# Nanobody mutations against a 2Fe-2S ferredoxin

The target is a 2Fe-2S ferredoxin from Pseudomonadota.

Target sequence: MTVRLRAHHLLCVLTYVGKGYSAAFIANYDGIAERLRRGEDILIVSGPDDICAPLLGEPEPHCLRESAAERDRLAARDVEQLLGRPIRVGASLSLDAATLASMRAAFSAGLTREACQGCEWAGLCTTVAINTYRDTRV

Starting nanobody, numbered sequentially along the chain: EVQLVESGGGLVQPGGSLRLSCVGSGRAFRYIAVGWYRQAPGQEPEFLARILLVGSADYADSVKGRFTISRDLAKSTVYLQMDYLKPEDTAVYYCNAGGLYGRGGAWGQGTQVTVSS

Here is the predicted structure of the unmutated complex.
């Protein structure tokens, strides 16, 4: 089994604490968080991913907006520099403890957050990072 | 902006050892991937090793078991320990921060390693 994630969701999972757009979105995200915690591989995809699935039934889904694609580009650039490995559509990776720690440290330092500009969740993500990622589900 | 300075190259006999240093500046240096590469005259650049902030290191098959990458966060330095050196290890050695397989990121000036009798 492989979790399909767009690039900026690599950053979002670092701070996921069970909050999101709707109850259906949260229920889906919780399932994905459990799979990632168990060590399932990630496949980087373009456009809507496994986290987005409940939003696709809405009239103008957030995940189809141009801002989401630009966030993917910025996140891919930053995470690629951080990890020294391709973060592109078709790339595969897993979020082991060392990788998560490196990503969270860089996220706390603000080095991977250009993708967060204009995101309605950016304030929550900052709060989670300041609280040392307490209560995160990944 | 990340800036890098390599040192520790020199002339060494076959079977000998050297430790290369890559001193980095800039806040990002501590967090981003740092790698070592080498290039001999007339050859393509070769990836050797890469290290992340937390403990993870990767090596090219050609140097695995002989070379060790490490970092000292307090000194902003990444090291390449090279043991059991062979004449074919002769090259200019470069460190790179934030690049992908020698493309992009910040580069040092290089340090020459020559393995010869």
């Amino acid at each position: 089994m492989t979790v399909r994630l767009r690039a900026h969701h690599l950053l979002c999972v670092l701070t996921y604490v069970g909050k999101g757009y709707s109850a259906a979105f949260i229920a889906n995200y919780d399932g994905i968080a459990e799979r990632l915690r168990r060590g399932e591989d990630i496949l980087i995809v373009s456009g809507p991913d496994d986290i987005c699935a409940p939003l696709l039934g809405e009239p103008e889904p957030h995940c189809l907006r141009e801002s989401a694609a630009e966030r993917d580009r910025l996140a891919a650039r930053d995470v690629e520099q951080l990890l020294g490995r391709p973060i592109r559509v078709g790339a595969s990776l897993s979020l082991d403890a060392a990788t998560l720690a490196s990503m969270r440290a860089a996220f706390s330092a603000g080095l991977t957050r250009e993708a967060c500009q204009g995101c309605e969740w950016a304030g929550l993500c900052t709060t989670v990072a300041i609280n040392t990622y307490r209560d995160t589900r990944v | 902006e990340v800036q890098l300075v390599e040192s520790g190259g020199g002339l060494v006999q076959p079977g000998g050892s050297l430790r290369l240093s890559c001193v980095g500046s800039g806040r990002a240096f501590r967090y981003i991937a740092v790698g070592w590469y080498r290039q001999a005259p007339g050859q393509e650049p070769e990836f050797l090793a890469r290290i992340l902030l937390v403990g993870s290191a990767d090596y090219a098959d050609s140097v695995k078991g002989r070379f060790t990458i490490s970092r000292d966060l307090a000194k902003s330095t990444v090291y390449l320990q090279m043991d059991y050196l062979k004449p074919e290890d002769t090259a200019v050695y470069y460190c790179n921060a934030g690049g992908l397989y020698g493309r992009g990121g910040a580069w040092g000036q290089g340090t020459q390693v020559t393995v010869s009798s």

All structures and binding effects described here are predicted by computation, not measured in a laboratory.

## CDR1 and CDR2 against the target's helices

Problem: How would Ile32Val with Leu52Phe change the starting binder's interaction with the target?

Solution: The pair is predicted to weaken it greatly. In the starting binder, Ile32 rests against target Gln81 and Leu82, and Leu52 against target Leu83. The candidate has no reliable modelled placement, so its contacts are unknown, and neither mutation can be blamed alone. The starting design remains the running best.

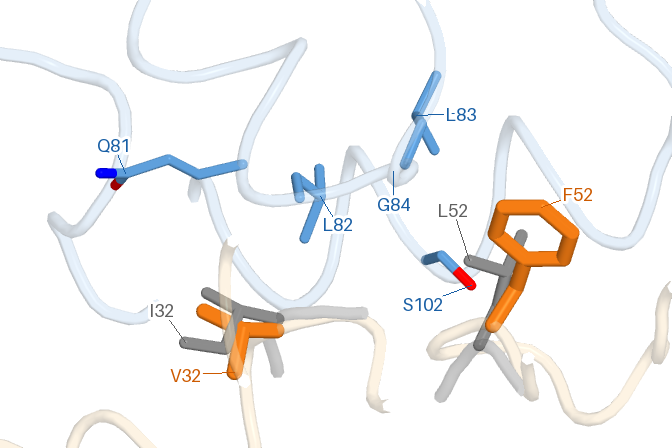
Ile32Val and Leu52Phe, overlaid on the earlier pose near target Gln81, Leu82 and Leu83, with old side chains gray, new ones orange and target residues blue. The close-ups each come from a single predicted structure, whose polar contacts are dashed; the discussion ignores those that don't recur across predictions.

Problem: Should Val54Tyr be avoided?

Solution: Not necessarily; it is predicted to be about neutral here. Binder Val54 touches target Ala98 and Ala101, and its backbone hydrogen-bonds to target Ser102. Tyrosine instead lies against Ala101, Ser102 and Ala105 without that bond, so gains and losses may cancel. The candidate is set aside.

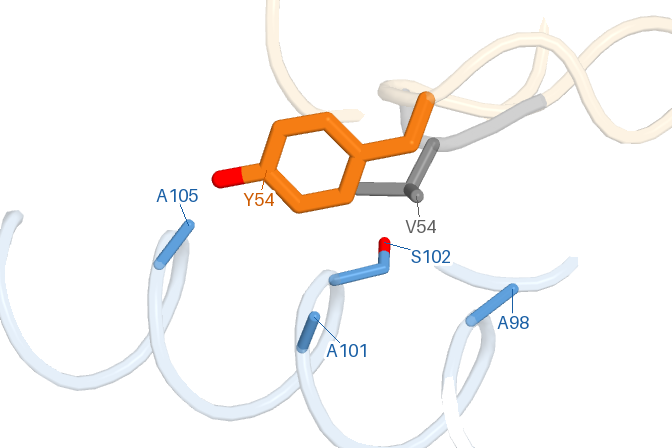
Val54Tyr beside target Ala98, Ala101, Ser102 and Ala105.

Problem: Does Leu53Lys leave the target bound more firmly than the running best does?

Solution: No, less firmly, according to the prediction. Binder Leu53 only grazes target Ser102 and Ala105, and the lysine candidate cannot be placed with confidence. Such light contacts do not explain the loss. Leucine stays.

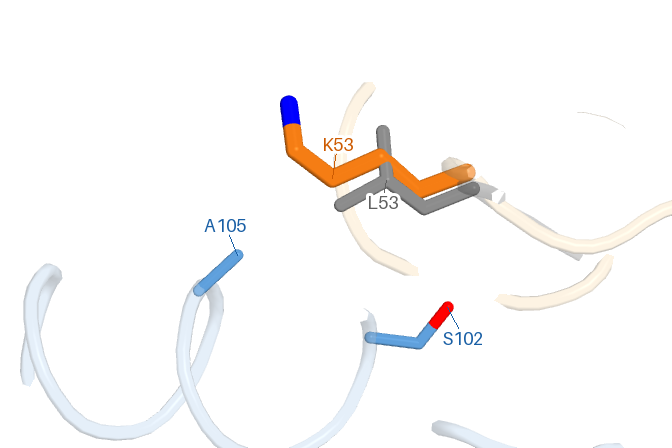
Leu53Lys near target Ser102 and Ala105.

## Around target Leu83 and the adjoining loop

Problem: If the binder carried Leu52Ile and Leu100Thr, would its binding get stronger?

Solution: Yes, it is predicted to get much stronger. Binder Ile52 meets target Leu83, as leucine does. In CDR3, Leu100 lies against target Arg85 and Pro86, whereas Thr100 lies against Gly84 and Arg85. Elsewhere, binder Val54 gains packing with target Ser102, and binder Ile32 loses target Leu82. Isoleucine may fit its hydrophobic partner better, and a small polar threonine may suit the loop, but their contributions cannot be separated. Both enter the running best.

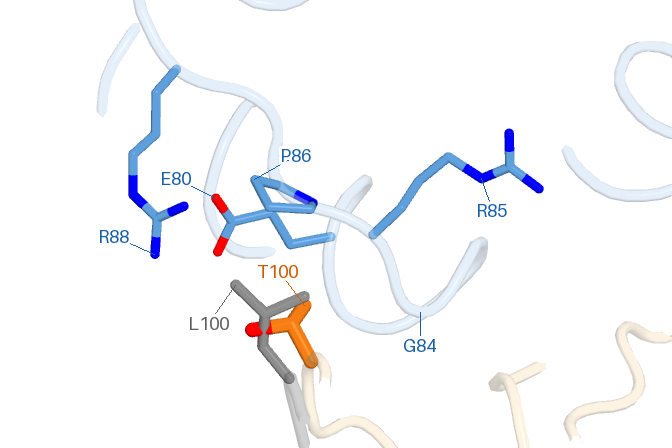
Leu100Thr beside target Gly84, Arg85 and Pro86.

## The helix-facing side chains

Problem: The candidate with Tyr31Ser and Leu53Pro binds about as well as the running best. True or false?

Solution: False; its predicted binding is far worse. Binder Tyr31 spans target Ala105, Ala106, Ala109 and Leu111, while binder Leu53 now touches target Ser102. The candidate yields no dependable pose. Serine may be too small to cover that hydrophobic patch, or proline may distort CDR2. Neither is kept.

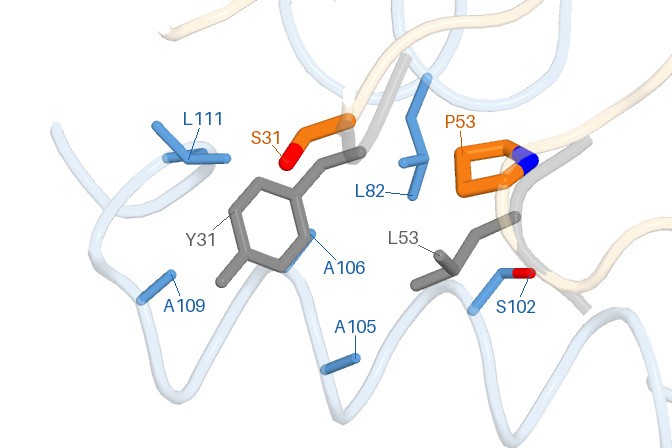
Tyr31Ser and Leu53Pro with target Ser102, Ala105, Ala106, Ala109 and Leu111.

Problem: With Ile32His, is binding to the target tightened or loosened?

Solution: Tightened, by the look of the prediction. Both side chains lean on target Gln81, and binder Arg27 gains packing against target Ala109. A flat, polar ring may be a better neighbor for glutamine's amide than a branched hydrocarbon, although no new hydrogen bond appears. His32 joins the running best.

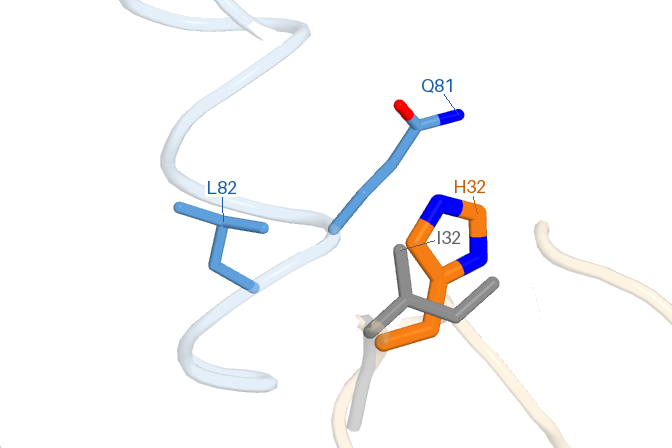
Ile32His beside target Gln81 and Leu82.

Problem: How would Ile52Thr change the interaction with the target?

Solution: It is expected to weaken it sharply. Binder Ile52 sits against target Leu83, but threonine only brushes Leu82, Leu83 and Ser102. Target Ser102 also loses its contact with binder Leu53 and its hydrogen bond to the Val54 backbone, while binder Arg27 shifts its packing from target Ala109 to Leu111. Threonine is branched like isoleucine but smaller and polar, which suggests that this site needs hydrophobic bulk. Ile52 stays.

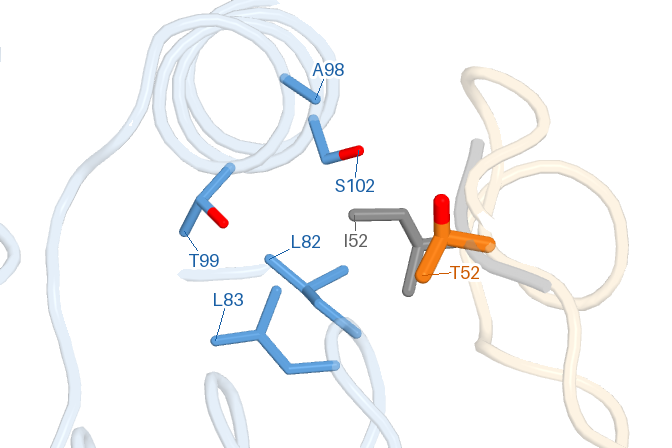
Ile52Thr among target Leu82, Leu83 and Ser102.

Problem: Now that the binder carries His32, Ile52 and Thr100, should Val54Tyr be avoided?

Solution: No, it boosts predicted binding. This time tyrosine preserves valine's contacts with target Ala98, Ala101 and Ser102, including the backbone hydrogen bond, although binder Arg27 loses its packing against target Ala109. The larger ring may cover the helix better without sacrificing the bond. A mutation's value can thus depend on the rest of the binder. Tyr54 is carried forward.

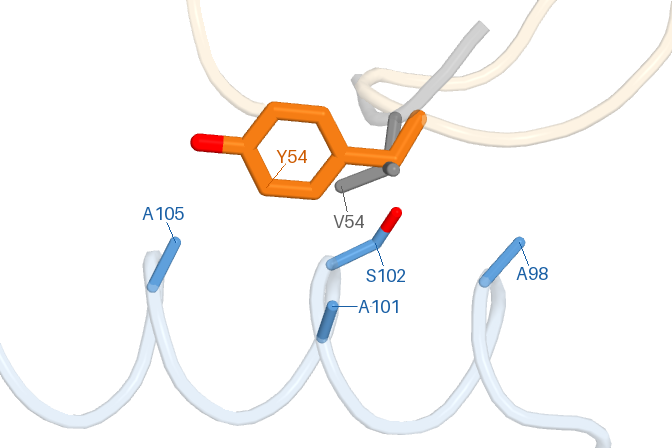
Val54Tyr with target Ala98, Ala101, Ser102 and Ala105.

Problem: Does His32Asn hold the target more firmly than the running best does?

Solution: No, the modelled hold is less firm. Asparagine still touches target Gln81, and binder Tyr54 even gains target Ala105, so the contacts do not explain the drop. Histidine's ring may offer something that polarity alone does not. His32 remains.

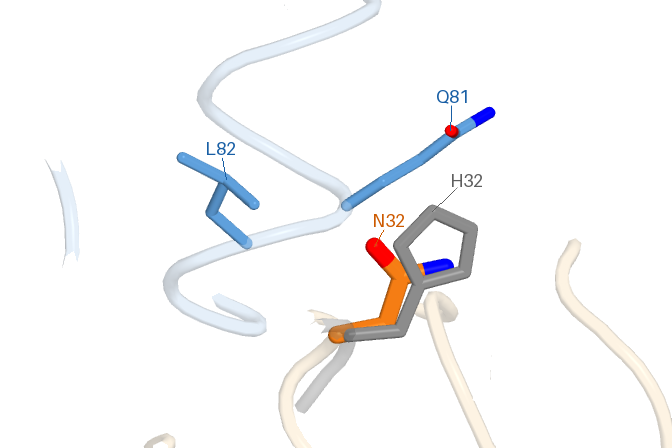
His32Asn next to target Gln81 and Leu82.

Problem: If the binder carried Arg27Trp and His32Gly, would its binding get stronger?

Solution: No, it is predicted to weaken greatly instead. Binder Arg27 hydrogen-bonds to the backbone of target Ala109; tryptophan trades that bond for contact with target Gln81 and Leu111. Glycine gives up histidine's packing against Gln81 and only skims it and Leu82. Binder Tyr54 gains target Ala105. The lost bond, the missing histidine ring or added loop flexibility could each contribute. Both mutations are dropped.

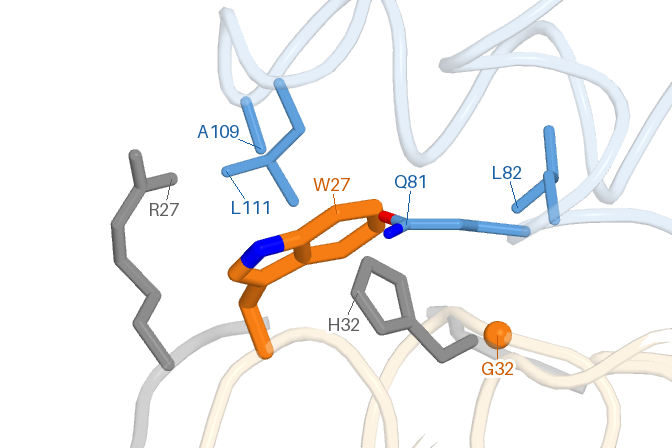
Arg27Trp and His32Gly with target Gln81, Leu82, Ala109 and Leu111.

## Along the target loop from Gly84 to Pro86

Problem: The candidate with Arg50Glu and Ile52Val binds about as well as the running best. True or false?

Solution: False; it is computed to bind far worse. Binder Arg50 touches target Gly84 and hydrogen-bonds to its backbone, while binder Ile52 meets target Leu83. No trustworthy pose emerges for the candidate. Glutamate might seem attractive because target Arg85 is close by, but it cannot donate a hydrogen bond as arginine does. Valine also offers less hydrophobic surface, so either mutation may be responsible. Neither is kept.

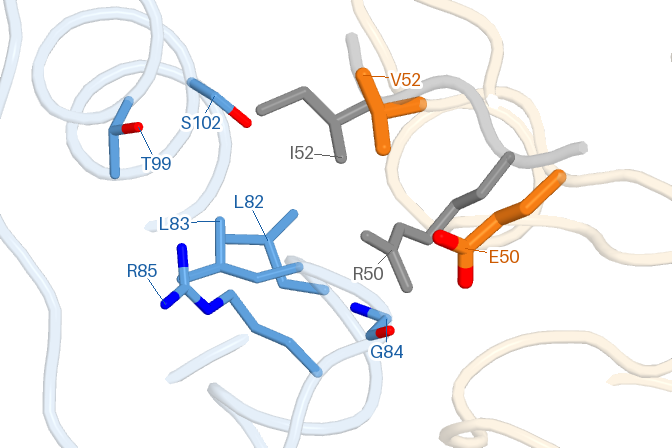
Arg50Glu and Ile52Val near target Leu83, Gly84 and Arg85.

Problem: With Gly55Tyr and Thr100Val, is binding tightened or loosened?

Solution: Greatly loosened, going by the prediction. Binder position 55 makes no consistent target contact as either residue. Val100 retains threonine's current partners, target Gly84, Arg85 and Pro86, and adds Glu80, while binder Tyr54 gains target Ala105. These contacts leave the loss unexplained. CDR2 may need glycine's backbone freedom, or threonine's hydroxyl may matter. The running best is unchanged.

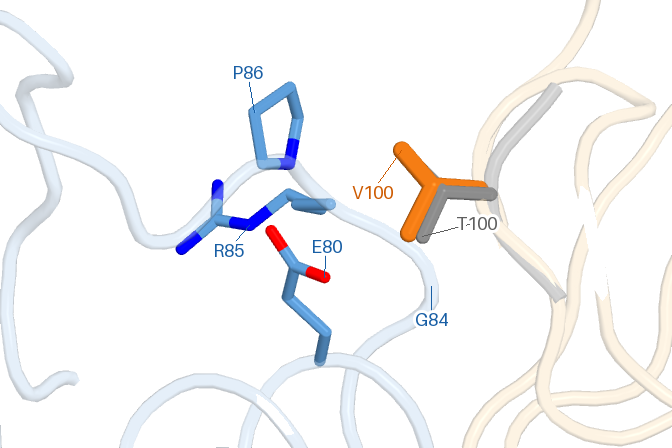
Thr100Val beside target Glu80, Gly84, Arg85 and Pro86.

Problem: How would Tyr101Val change the interaction with the target?

Solution: The prediction suggests it would hardly change it. Binder Tyr101 rests on target Pro86, whereas valine only grazes target Gly84. Aromatic rings often pair well with proline, but this contact seems dispensable. With no clear gain, Tyr101 stays.

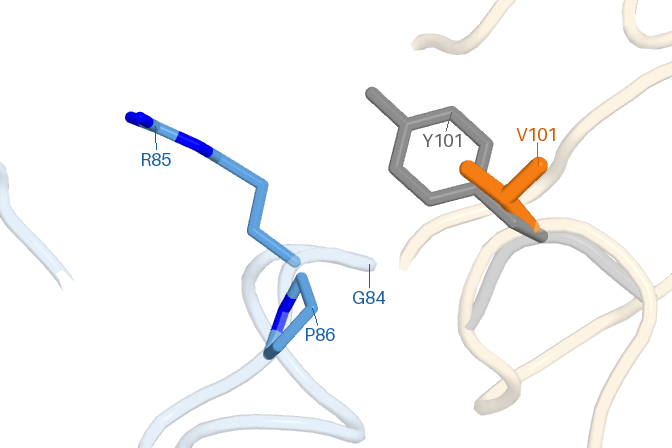
Tyr101Val near target Gly84, Arg85 and Pro86.

Problem: Should Gly99Leu be avoided?

Solution: Yes, predicted binding drops steeply. Both residues make only marginal contact with target Gly84, but neighboring binder Thr100 loses target Pro86 and gains Glu80. A bulky side chain may force CDR3 into a less suitable shape. Gly99 is retained.

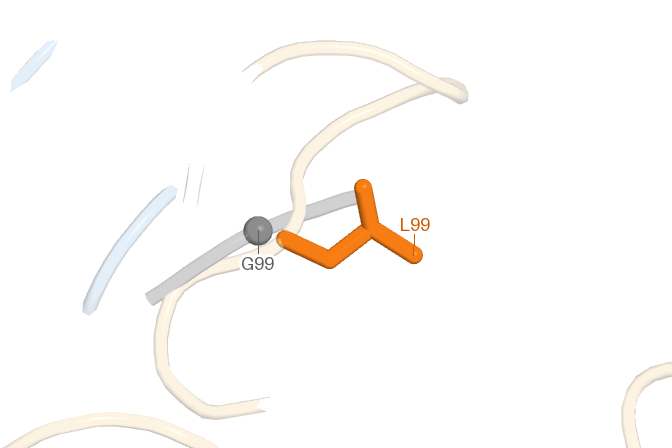
Gly99Leu, with no target residue close enough to be drawn.

## Hydrogen bonds involving the backbone

Problem: Do Ala33Ile and Thr100Leu leave the target bound more firmly than the running best does?

Solution: No, far less firmly in the prediction. Binder Ala33 forms backbone-to-backbone hydrogen bonds with target Gln81 and Leu82 and touches Leu83, while binder Thr100 lies along the adjoining target loop. The candidate's placement is uncertain. Isoleucine may crowd the closely paired backbones, and restoring leucine may undo part of the earlier gain. Neither is carried forward.

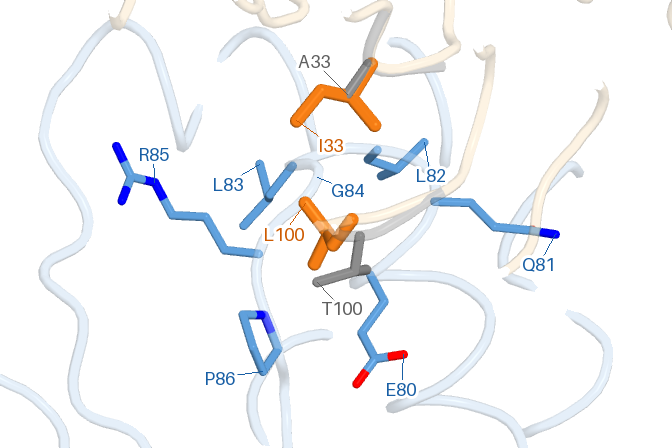
Ala33Ile and Thr100Leu, overlaid on the earlier pose along target Glu80 to Pro86.

Problem: If the binder carried Arg27Phe and Tyr54Gln, would its binding get stronger?

Solution: No, it is expected to become much weaker. Binder Arg27 bonds to the backbone of target Ala109, and binder Tyr54 covers target Ala98, Ala101 and Ser102, with a backbone hydrogen bond to the serine. The candidate settles into no convincing pose. Phenylalanine cannot supply arginine's hydrogen bond, and glutamine lacks tyrosine's ring, so either loss could matter. The running best stands.

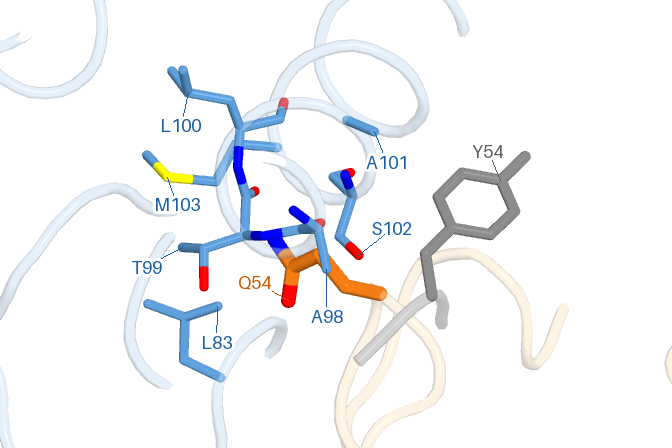
Tyr54Gln, overlaid on the earlier pose near target Ala98, Ala101 and Ser102.

## The whole interface

The best design overall carries Ile32His, Leu52Ile, Val54Tyr and Leu100Thr. It is predicted to bind far better than the starting nanobody, and its interface is modelled with confidence.

Final sequence: EVQLVESGGGLVQPGGSLRLSCVGSGRAFRYHAVGWYRQAPGQEPEFLARIILYGSADYADSVKGRFTISRDLAKSTVYLQMDYLKPEDTAVYYCNAGGTYGRGGAWGQGTQVTVSS

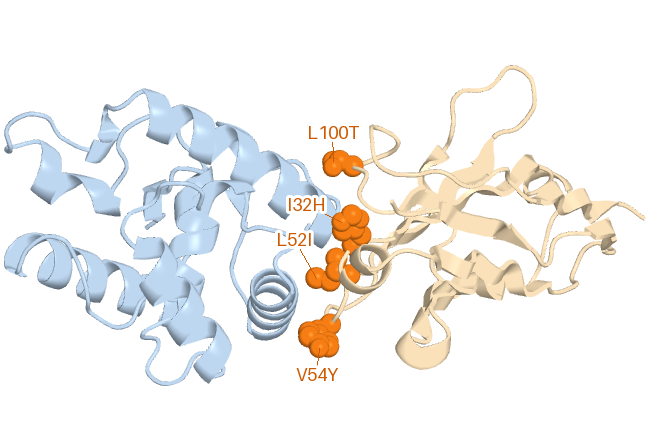
The final complex, with the target pale blue, the binder pale orange and side chains that differ from the start as orange spheres.

The predictions favor a binder that fits closely along target Gln81 to Pro86. Single mutations give the clearest guidance: hydrophobic isoleucine over threonine at binder position 52, facing target Leu83, and histidine over isoleucine or asparagine at position 32, facing target Gln81. Against target Ala98, Ala101 and Ser102, binder Tyr54 is favored in the setting where its backbone hydrogen bond survives.

Paired mutations lend less certain support to other binder positions: a small Ala33 where the backbones meet, an aromatic Tyr31 over the target's alanine-rich patch, a compact polar Thr100 on the target loop, and Arg27 and Arg50 as hydrogen-bond donors to the target backbone. Position 101 tolerates valine as well as tyrosine.

The predictions argue against lysine at binder position 53 and leucine in place of Gly99, showing that even residues with little target contact can be costly to change. More tentatively, they discourage replacing binder Gly55, placing proline at position 53 or reversing the charge of Arg50.